The starting design is a 68-residue minibinder that lays three helices and a loop against a zinc finger CHC2-type domain-containing protein from Burkholderiales. Every structure here is a model, and every binding outcome is predicted from such models rather than measured.

Target sequence: MRPRAVLHRSATPLARERLPDAQDYFNRELDTLHGRGPWRSALCPFHTERTPSLRVHVETGAFRCMACGAHGGDLIAFHMQRRNVDFKTACIALGCWTGGRRHA

Starting binder: QNYYKKYLKHMPKFVKKYPDEFDAFLDRVFAKLRAKGLLYSYTYESGRLMDREDDKFMEKFAKKHGLQ

Computed backbone of the complex, before any changes:
């Protein structure tokens, strides 16, 4: 018997497989990405700084600013915080929203 | 007592100098968020978990590298 988690498989109109490539997204939204491997550094857009303190994961879209504490587990969370928009708006902007009407 | 806040203004230098340690920490923290079902939603509980993990990590990091 499965746990009583409230999460159900197709209730959320979200297709994560439609998310853009995380590295491409971060290259567009941030200044220069520094480093090698899956975690890269960039200037944080959530506070003012001259030395990069934002760590972004170019495969998963996870992020954490080591200075101001902004964090999230994917590009949706990043976009919501970066653009100050709600979940649906971020998903539409990222192209992973599936619950729109025919002309949405 | 709050090791993360104590070194906060130095954090960009530490991340640049010791990227592997910070990457390993981030991998562990996000794995823990995933295990608790907090990975894809920002909640008060997510932030508090992050705060606790930050403090534990920075205590070990500071002792390892001789910081005070």
């Amino acid at each position: 018997m499965r746990p009583r988690a409230v999460l159900h498989r197709s209730a959320t109109p979200l297709a994560r497989e439609r998310l853009p490539d995380a590295q491409d997204y971060f290259n567009r939204e941030l200044d220069t990405l520094h480093g090698r491997g899956p975690w890269r550094s960039a200037l944080c857009p959530f506070h003012t700084e001259r030395t990069p303190s934002l760590r972004v994961h170019v495969e998963t879209g996870a992020f954490r600013c080591m200075a101001c504490g902004a964090h999230g587990g994917d590009l949706i969370a990043f976009h919501m915080q970066r653009r100050n928009v709600d979940f649906k708006t971020a998903c539409i902007a990222l192209g992973c929203w599936t619950g729109g009407r025919r002309h949405a | 007592q709050n090791y993360y806040k104590k070194y906060l203004k130095h954090m960009p230098k530490f991340v640049k100098k010791y990227p592997d340690e910070f990457d390993a920490f981030l991998d562990r923290v996000f794995a823990k968020l995933r295990a608790k079902g907090l990975l894809y939603s920002y909640t008060y509980e997510s932030g508090r978990l992050m705060d606790r993990e930050d403090d534990k990590f920075m205590e070990k990091f500071a002792k390892k590298h001789g910081l005070q």

Binder helix 2 lies across the target's strands, with D23, L26, D27 and F30 gathered around target W39, and D23 salt-bridged to target R55. Helix 1 covers target M66, A67 and the loop around T51. Helix 3 brings M50 and D54 to target R64, while binder loop residues L39 and Y40 rest on target G73.

Round 1 swaps in Y4F, L26M and F30L. Y4 hydrogen-bonds to target R64 and the M66 backbone, L26 lies against target W39, R55 and R64, and F30 spans target W39, A62, R64, G72 and G73. The prediction classes this mutant as strongly affinity-reducing, so the starting design stays. The pose shifts, F4 makes neither hydrogen bond, M26 leaves R55, and L30 meets target H57 but loses R64 and the glycines. The missing hydroxyl and ring could both matter.

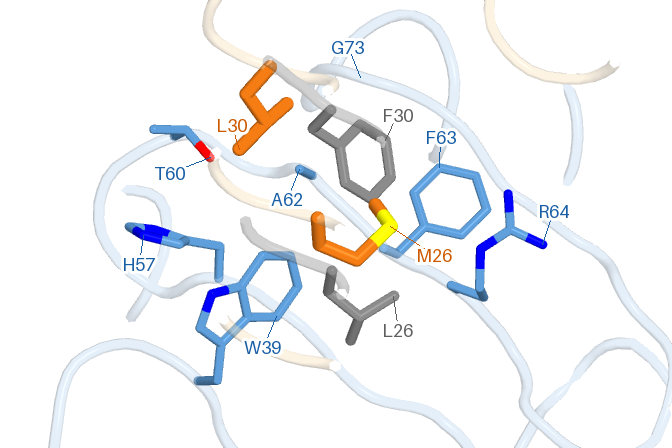
F30L and L26M near target W39, H57, A62 and R64, with old side chains gray, new ones orange and target residues blue. These views use one predicted model apiece and draw its polar contacts as dashes; the text goes by what most predictions agree on, which may be fewer bonds.

Round 2 tries L26N, L39Q and S46G. L26 sits among target W39, R55 and R64, L39 shares a backbone hydrogen bond with target G73, and S46 hydrogen-bonds to target H71. Predicted affinity decreases relative to the starting design. N26 finds a hydrogen bond to R64, but Q39 only grazes the target and G46 lets go of H71. A loosened loop may outweigh the new bond.

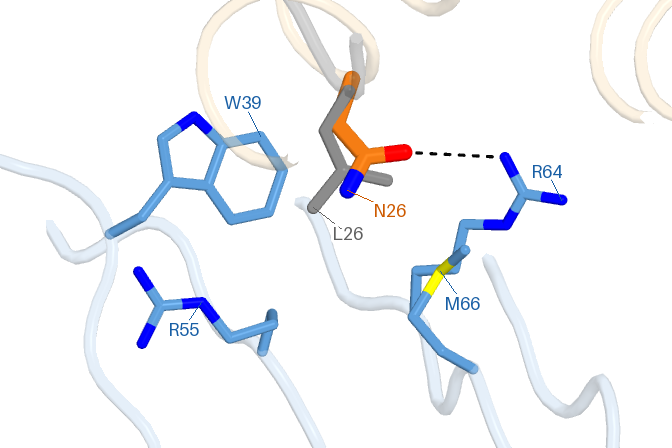
L26N beside target W39, R55, R64 and M66.

Round 3 pairs D23R with S46T, changing the partners of target R55 and H71 respectively. We'd expect binding to be much weaker than the starting design's. The model cannot place this variant reliably, so there are no new contacts to read. Repulsion is the natural suspect, since an arginine replaces the acid that faced R55.

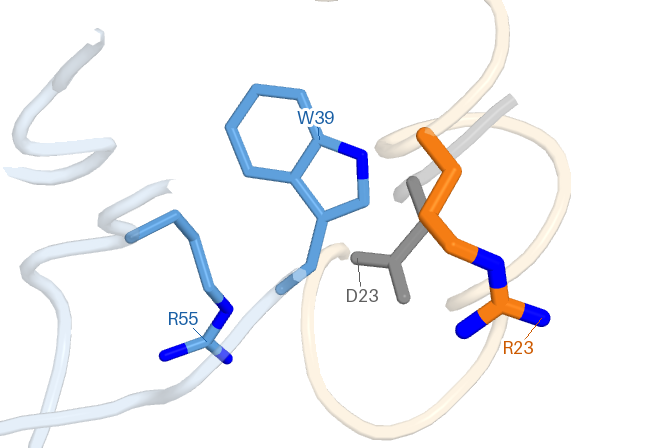
D23R with target W39 and R55.

Round 4 combines Y4W, F30V and D54R. All three old residues meet target R64, Y4 through a hydrogen bond, F30 through packing and D54 through a salt bridge. This mutant is computed to reduce affinity sharply. W4 keeps only the bond to the target's M66 backbone, V30 reaches only target W39, and R54 puts a positive charge near R64. Exchanging that arginine's partners for a like charge is probably costly.

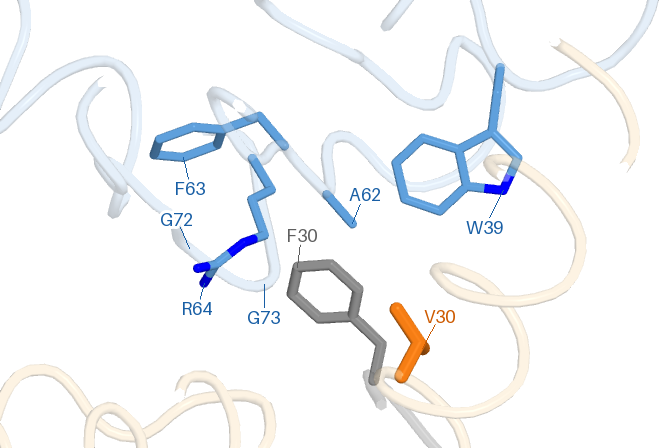
F30V against target W39, A62, R64, G72 and G73.

Round 5 brings M11L, F30I and L39H. M11 rests on target M66, F30 stretches from target W39 to the glycines, and L39 holds target G73. With these swaps, modelled affinity falls below the starting design's. L11 still touches M66 and H39 keeps the backbone bond, which needs no particular side chain. I30, however, covers only target W39 and A62, and packing on G73 disappears, a plausible source of the loss.

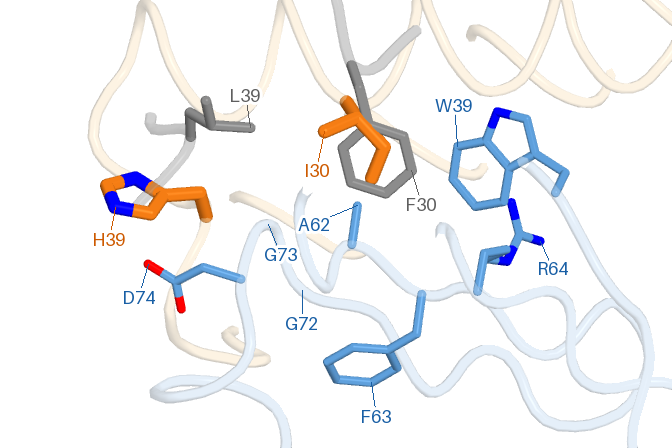
F30I and L39H near target W39, A62, G73 and D74.

Round 6 makes V15F and F30I, where V15 leans on target R55 and F30 covers the patch beside target W39. We'd expect this variant to bind more weakly than the starting design. F15 reaches target M66 while binder M11 and F22 lose it, and I30 again covers less than phenylalanine did. The added ring seems to displace its neighbours without making up for the one removed.

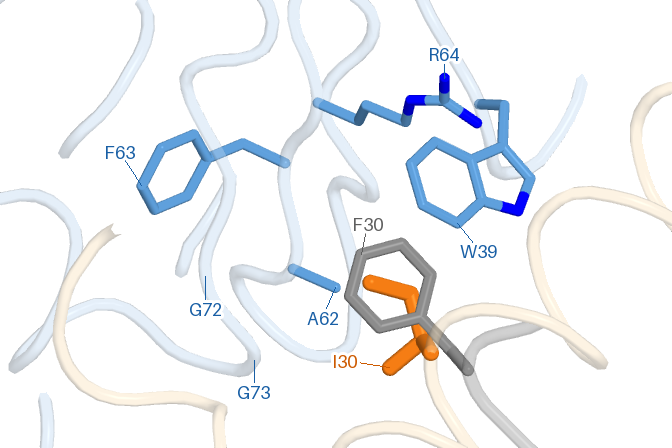
F30I beside target W39, A62, R64 and G72.

Round 7 is a single swap, M11I, at a helix 1 position touching target M66. It is predicted to enhance affinity, and this becomes the best design so far. I11 touches the same M66, so the contacts don't explain the gain. Perhaps a stiffer, branched side chain gives up less freedom on binding.

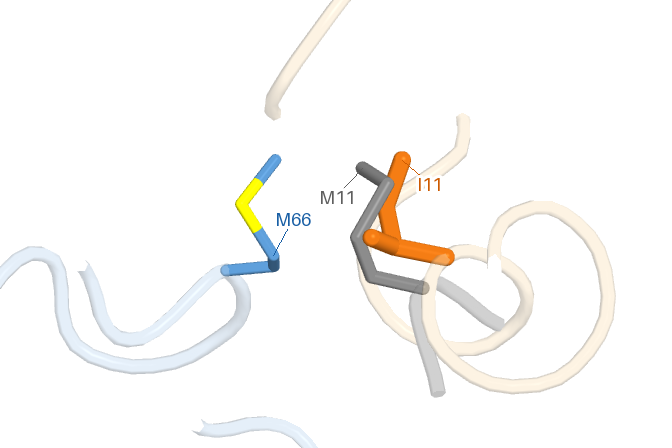
M11I next to target M66.

Round 8 adds D23F and M50Y to that design. D23 meets target W39 and R55, and M50 lies on target R64 and H71. Computed affinity drops far below that of the best design so far. No trustworthy pose emerges. Removing the polar partner of R55 may be responsible, though I can't separate the swaps.

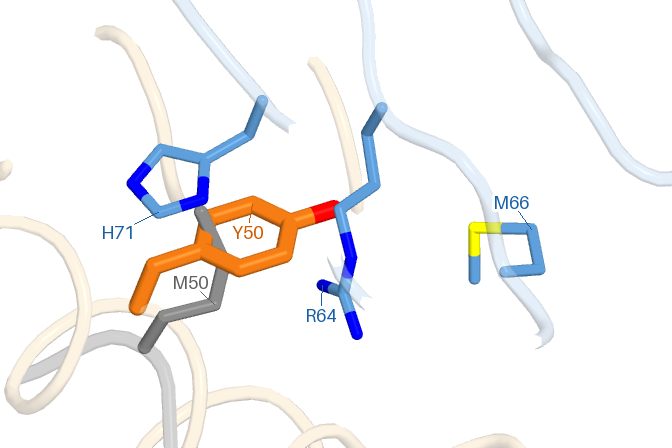
M50Y laid onto the earlier design's pose, near target R64, M66 and H71.

Round 9 makes D23Y alone, replacing the acid that packs against target W39 and pairs with target R55. We'd expect much weaker binding than for the best design so far. Y23 touches both residues, but the salt bridge is gone, and binder P12 and V15 lose target T51 and R55 respectively. Aromatic bulk appears to be a poor substitute for a compact polar group here.

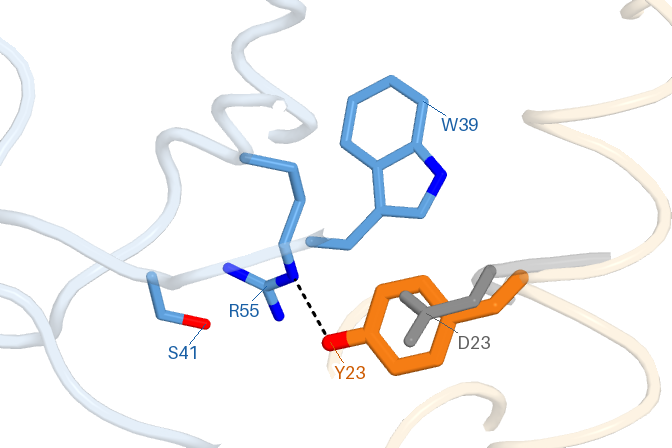
D23Y among target W39, S41 and R55.

Round 10 introduces D23N, L49I and M50W. D23 pairs with target R55, L49 has no lasting target contact, and M50 covers target R64 and H71. The prediction is affinity-enhancing, and all three swaps are carried forward with I11. N23 stays on target W39 and hydrogen-bonds to R55, so a charge is evidently not essential there. W50 keeps methionine's partners, and its broad ring may suit their flat side chains. Binder L26 loses target M66 and F30 loses R64 along the way, and no swap can take sole credit.

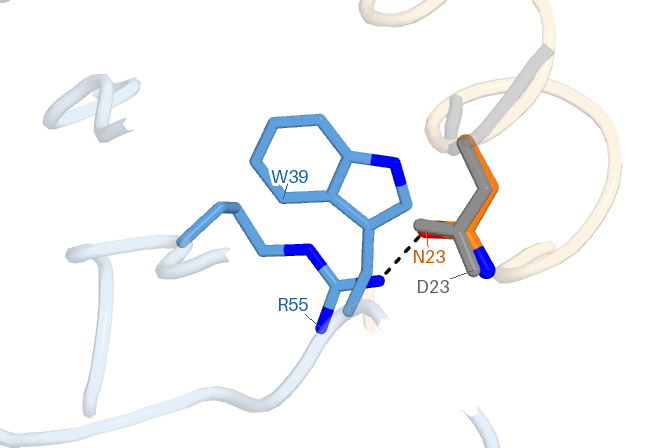
D23N with target W39 and R55.

Round 11 tries L8K and P19E. L8 packs against target A67, while P19 just brushes target R55. Predicted affinity decreases relative to the best design so far. E19 gains a salt bridge to R55, but K8 hardly reaches A67. The lost hydrophobic contact may be worth more than the new ion pair, or the proline may help shape helix 2.

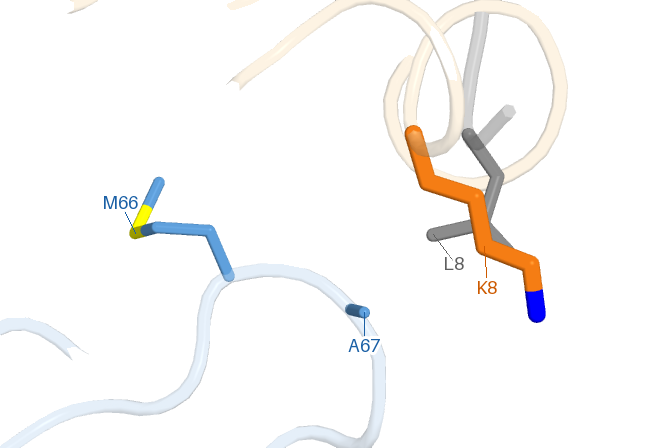
L8K beside target M66 and A67.

Round 12 makes P12H and L26P. P12 touches target T51, and L26 lies against target W39, R55 and R64. We'd expect binding far weaker than that of the best design so far. H12 keeps T51, but P26 retains only W39. In the binder loop, L39 slips from target G73 and Y42 meets target H71 and Q81. Proline lacks the amide hydrogen a helix uses, so it may also distort helix 2.

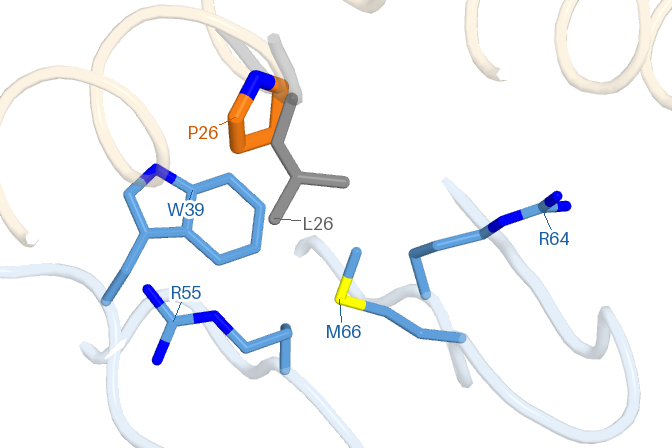
L26P near target W39, R55, R64 and M66.

Round 13 combines F25V, F30L and Y40W. F25 skims target M66, F30 covers target W39, A62 and G72, and Y40 rests on target R16, G73 and D74. The model classes the mutant as strongly affinity-reducing. V25 makes no stable contact, L30 loses G72 and W40 loses G73, although binder D51 gains a salt bridge to target R64. Glycines leave backbone exposed, and the original rings may simply lie on it better.

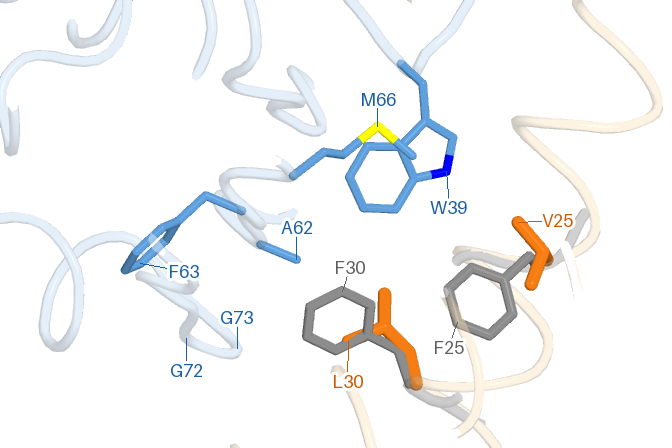
F30L and F25V with target W39, A62, M66 and G72.

Round 14 swaps in H10K in helix 1 and S41A in the binder loop. Neither old residue holds a steady contact with the target. Predicted affinity increases over the best design so far, and both swaps are kept. The new residues make no steady contact either, leaving the gain unexplained. An effect on helix stability, loop shape or overall charge is possible.

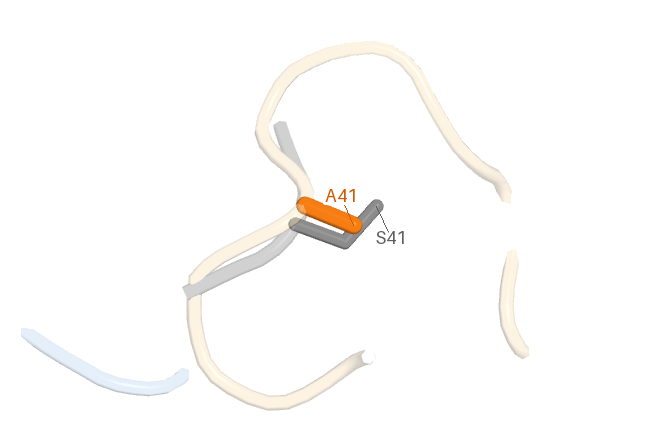
S41A on the binder, with no target residue near enough to draw.

Round 15 makes only Y40G, at the ring lying on target R16, G73 and D74. We'd expect weaker binding than for the best design so far. G40 scarcely meets the target, and binder Y42 loses the hydrogen bonds it had been making to R16 and D74, now touching target H71. Binder L39 regains its backbone bond to G73. Y40 thus seems both to pack and to position its neighbour, which a flexible glycine would do poorly.

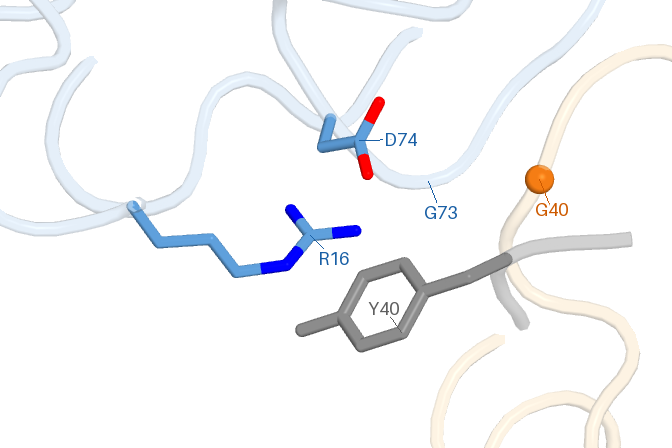
Y40G beside target R16, G73 and D74.

Round 16 brings L26M, F30I and Y40R. L26 and F30 flank target W39, with F30 extending to target A62, F63 and G72, and Y40 lies against target R16. The predicted effect is a large loss of affinity. The pose shifts, and although M26 adds target M66 and binder D51 pairs with target R64, I30 keeps only W39. R40 puts a like charge beside R16, and binder Y42 again loses its hydrogen bonds. Repulsion and poorer packing probably both contribute.

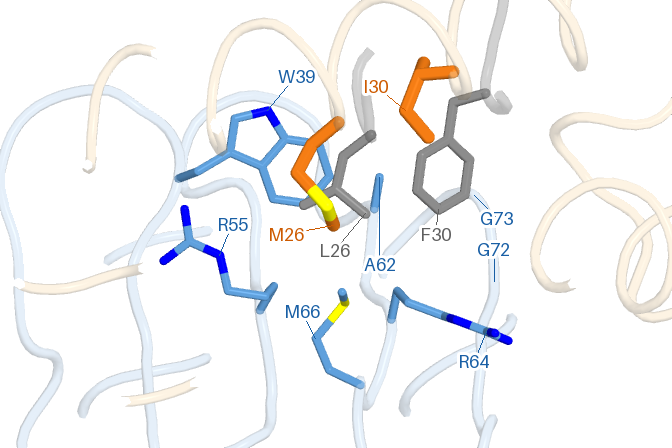
L26M and F30I among target W39, R55, A62, R64 and M66.

Round 17 pairs L26R with S46Y. L26 packs among target W39, R55 and R64, and S46 hydrogen-bonds to target H71. Modelled affinity falls steeply relative to the best design so far. The binder finds no dependable placement. I suspect the positive charge introduced near two target arginines, though a tyrosine could also crowd the loop.

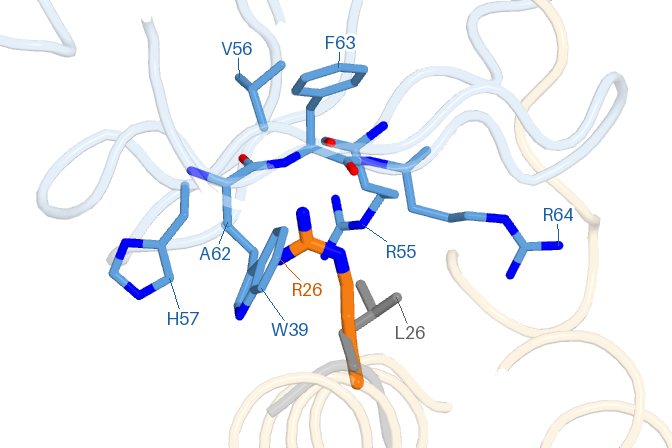
L26R laid onto the earlier design's pose, near target W39, R55, H57 and R64.

Round 18 tries P12Y, D27K and W50E. P12 touches target T51, D27 hydrogen-bonds to target W39, and W50 covers target R64 and H71. We'd expect this variant to bind far more weakly than the best design so far. Its pose is too uncertain to interpret. On chemical grounds, lysine cannot accept a hydrogen bond from tryptophan, and glutamate offers much less packing surface than the ring it replaces.

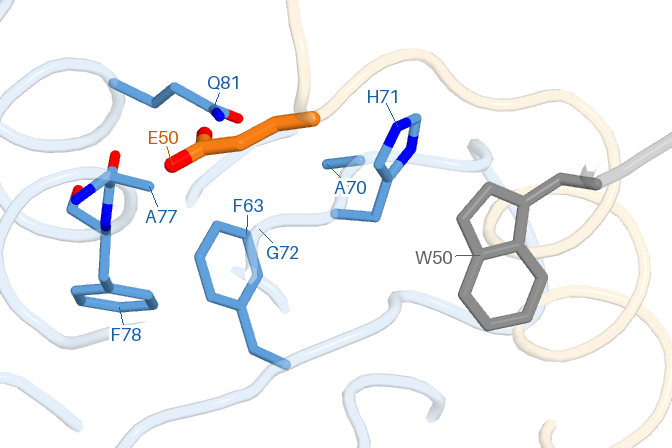
W50E laid onto the earlier design's pose, near target F63, H71, F78 and Q81.

Round 19 makes V15E, D27N and Y42W. V15 touches target R55 and D27 bonds to target W39. Y42 hydrogen-bonds to target R16 and D74 while packing against target I76, A77, M80 and F87. This mutant is predicted to be strongly affinity-reducing. The pose shifts, with E15 gaining a salt bridge to R55 and N27 keeping the W39 bond, but W42 leaves the tyrosine's site for target H71 and Q81. That departure is the likeliest cause, as tryptophan is larger and lacks the hydroxyl.

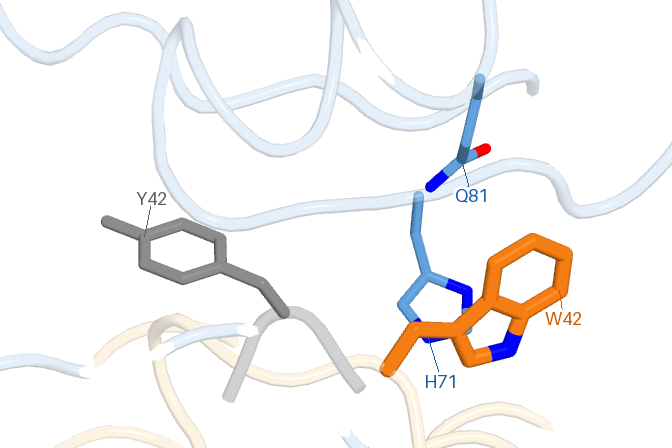
Y42W with target H71 and Q81, the old binder laid onto the new pose.

The best design overall is the one from round 14, carrying H10K, M11I, D23N, S41A, L49I and M50W. It is predicted to bind far better than the start, with a confidently modelled interface.

Final binder: QNYYKKYLKKIPKFVKKYPDEFNAFLDRVFAKLRAKGLLYAYTYESGRIWDREDDKFMEKFAKKHGLQ

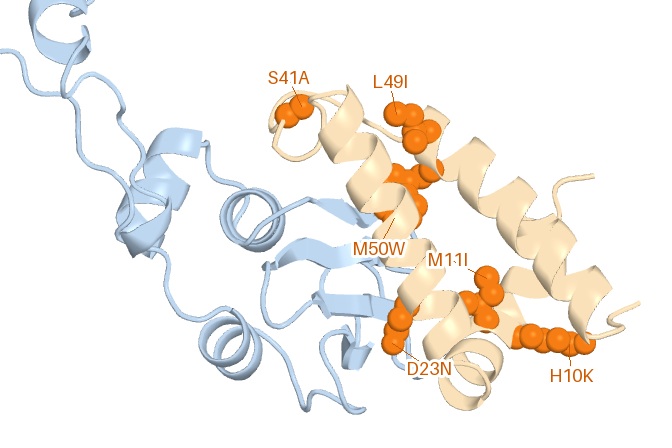
The whole final complex, with the target pale blue, the binder pale orange and side chains that differ from the start as orange spheres.

The predictions favor a binder whose second helix fits closely around target W39. That means leucine at 26, a hydrogen-bond acceptor at 27, and phenylalanine at 30 reaching across target A62, F63 and G72. Every replacement at 26 or 30 fares worse, though always alongside other swaps. Position 23 does best with a small polar partner for target R55, either asparagine or aspartate.

Around that core, they favor hydrophobic cover for target M66 and A67 from binder Y4, L8, I11 and F22, with isoleucine preferred to methionine at 11. Target R64 and H71 are well served by a broad side chain at 50, an acid at 54 and serine at 46. In the binder loop, tyrosines at 40 and 42 engage target R16 and D74, with Y42 also covering the hydrophobic patch at target I76, M80 and F87.

They argue against positive charges facing target R16, R55 or R64, aromatic bulk at binder position 23, proline at 26, smaller side chains at 30 and glycine at 40. An extra salt bridge does not appear to repay the loss of this packing.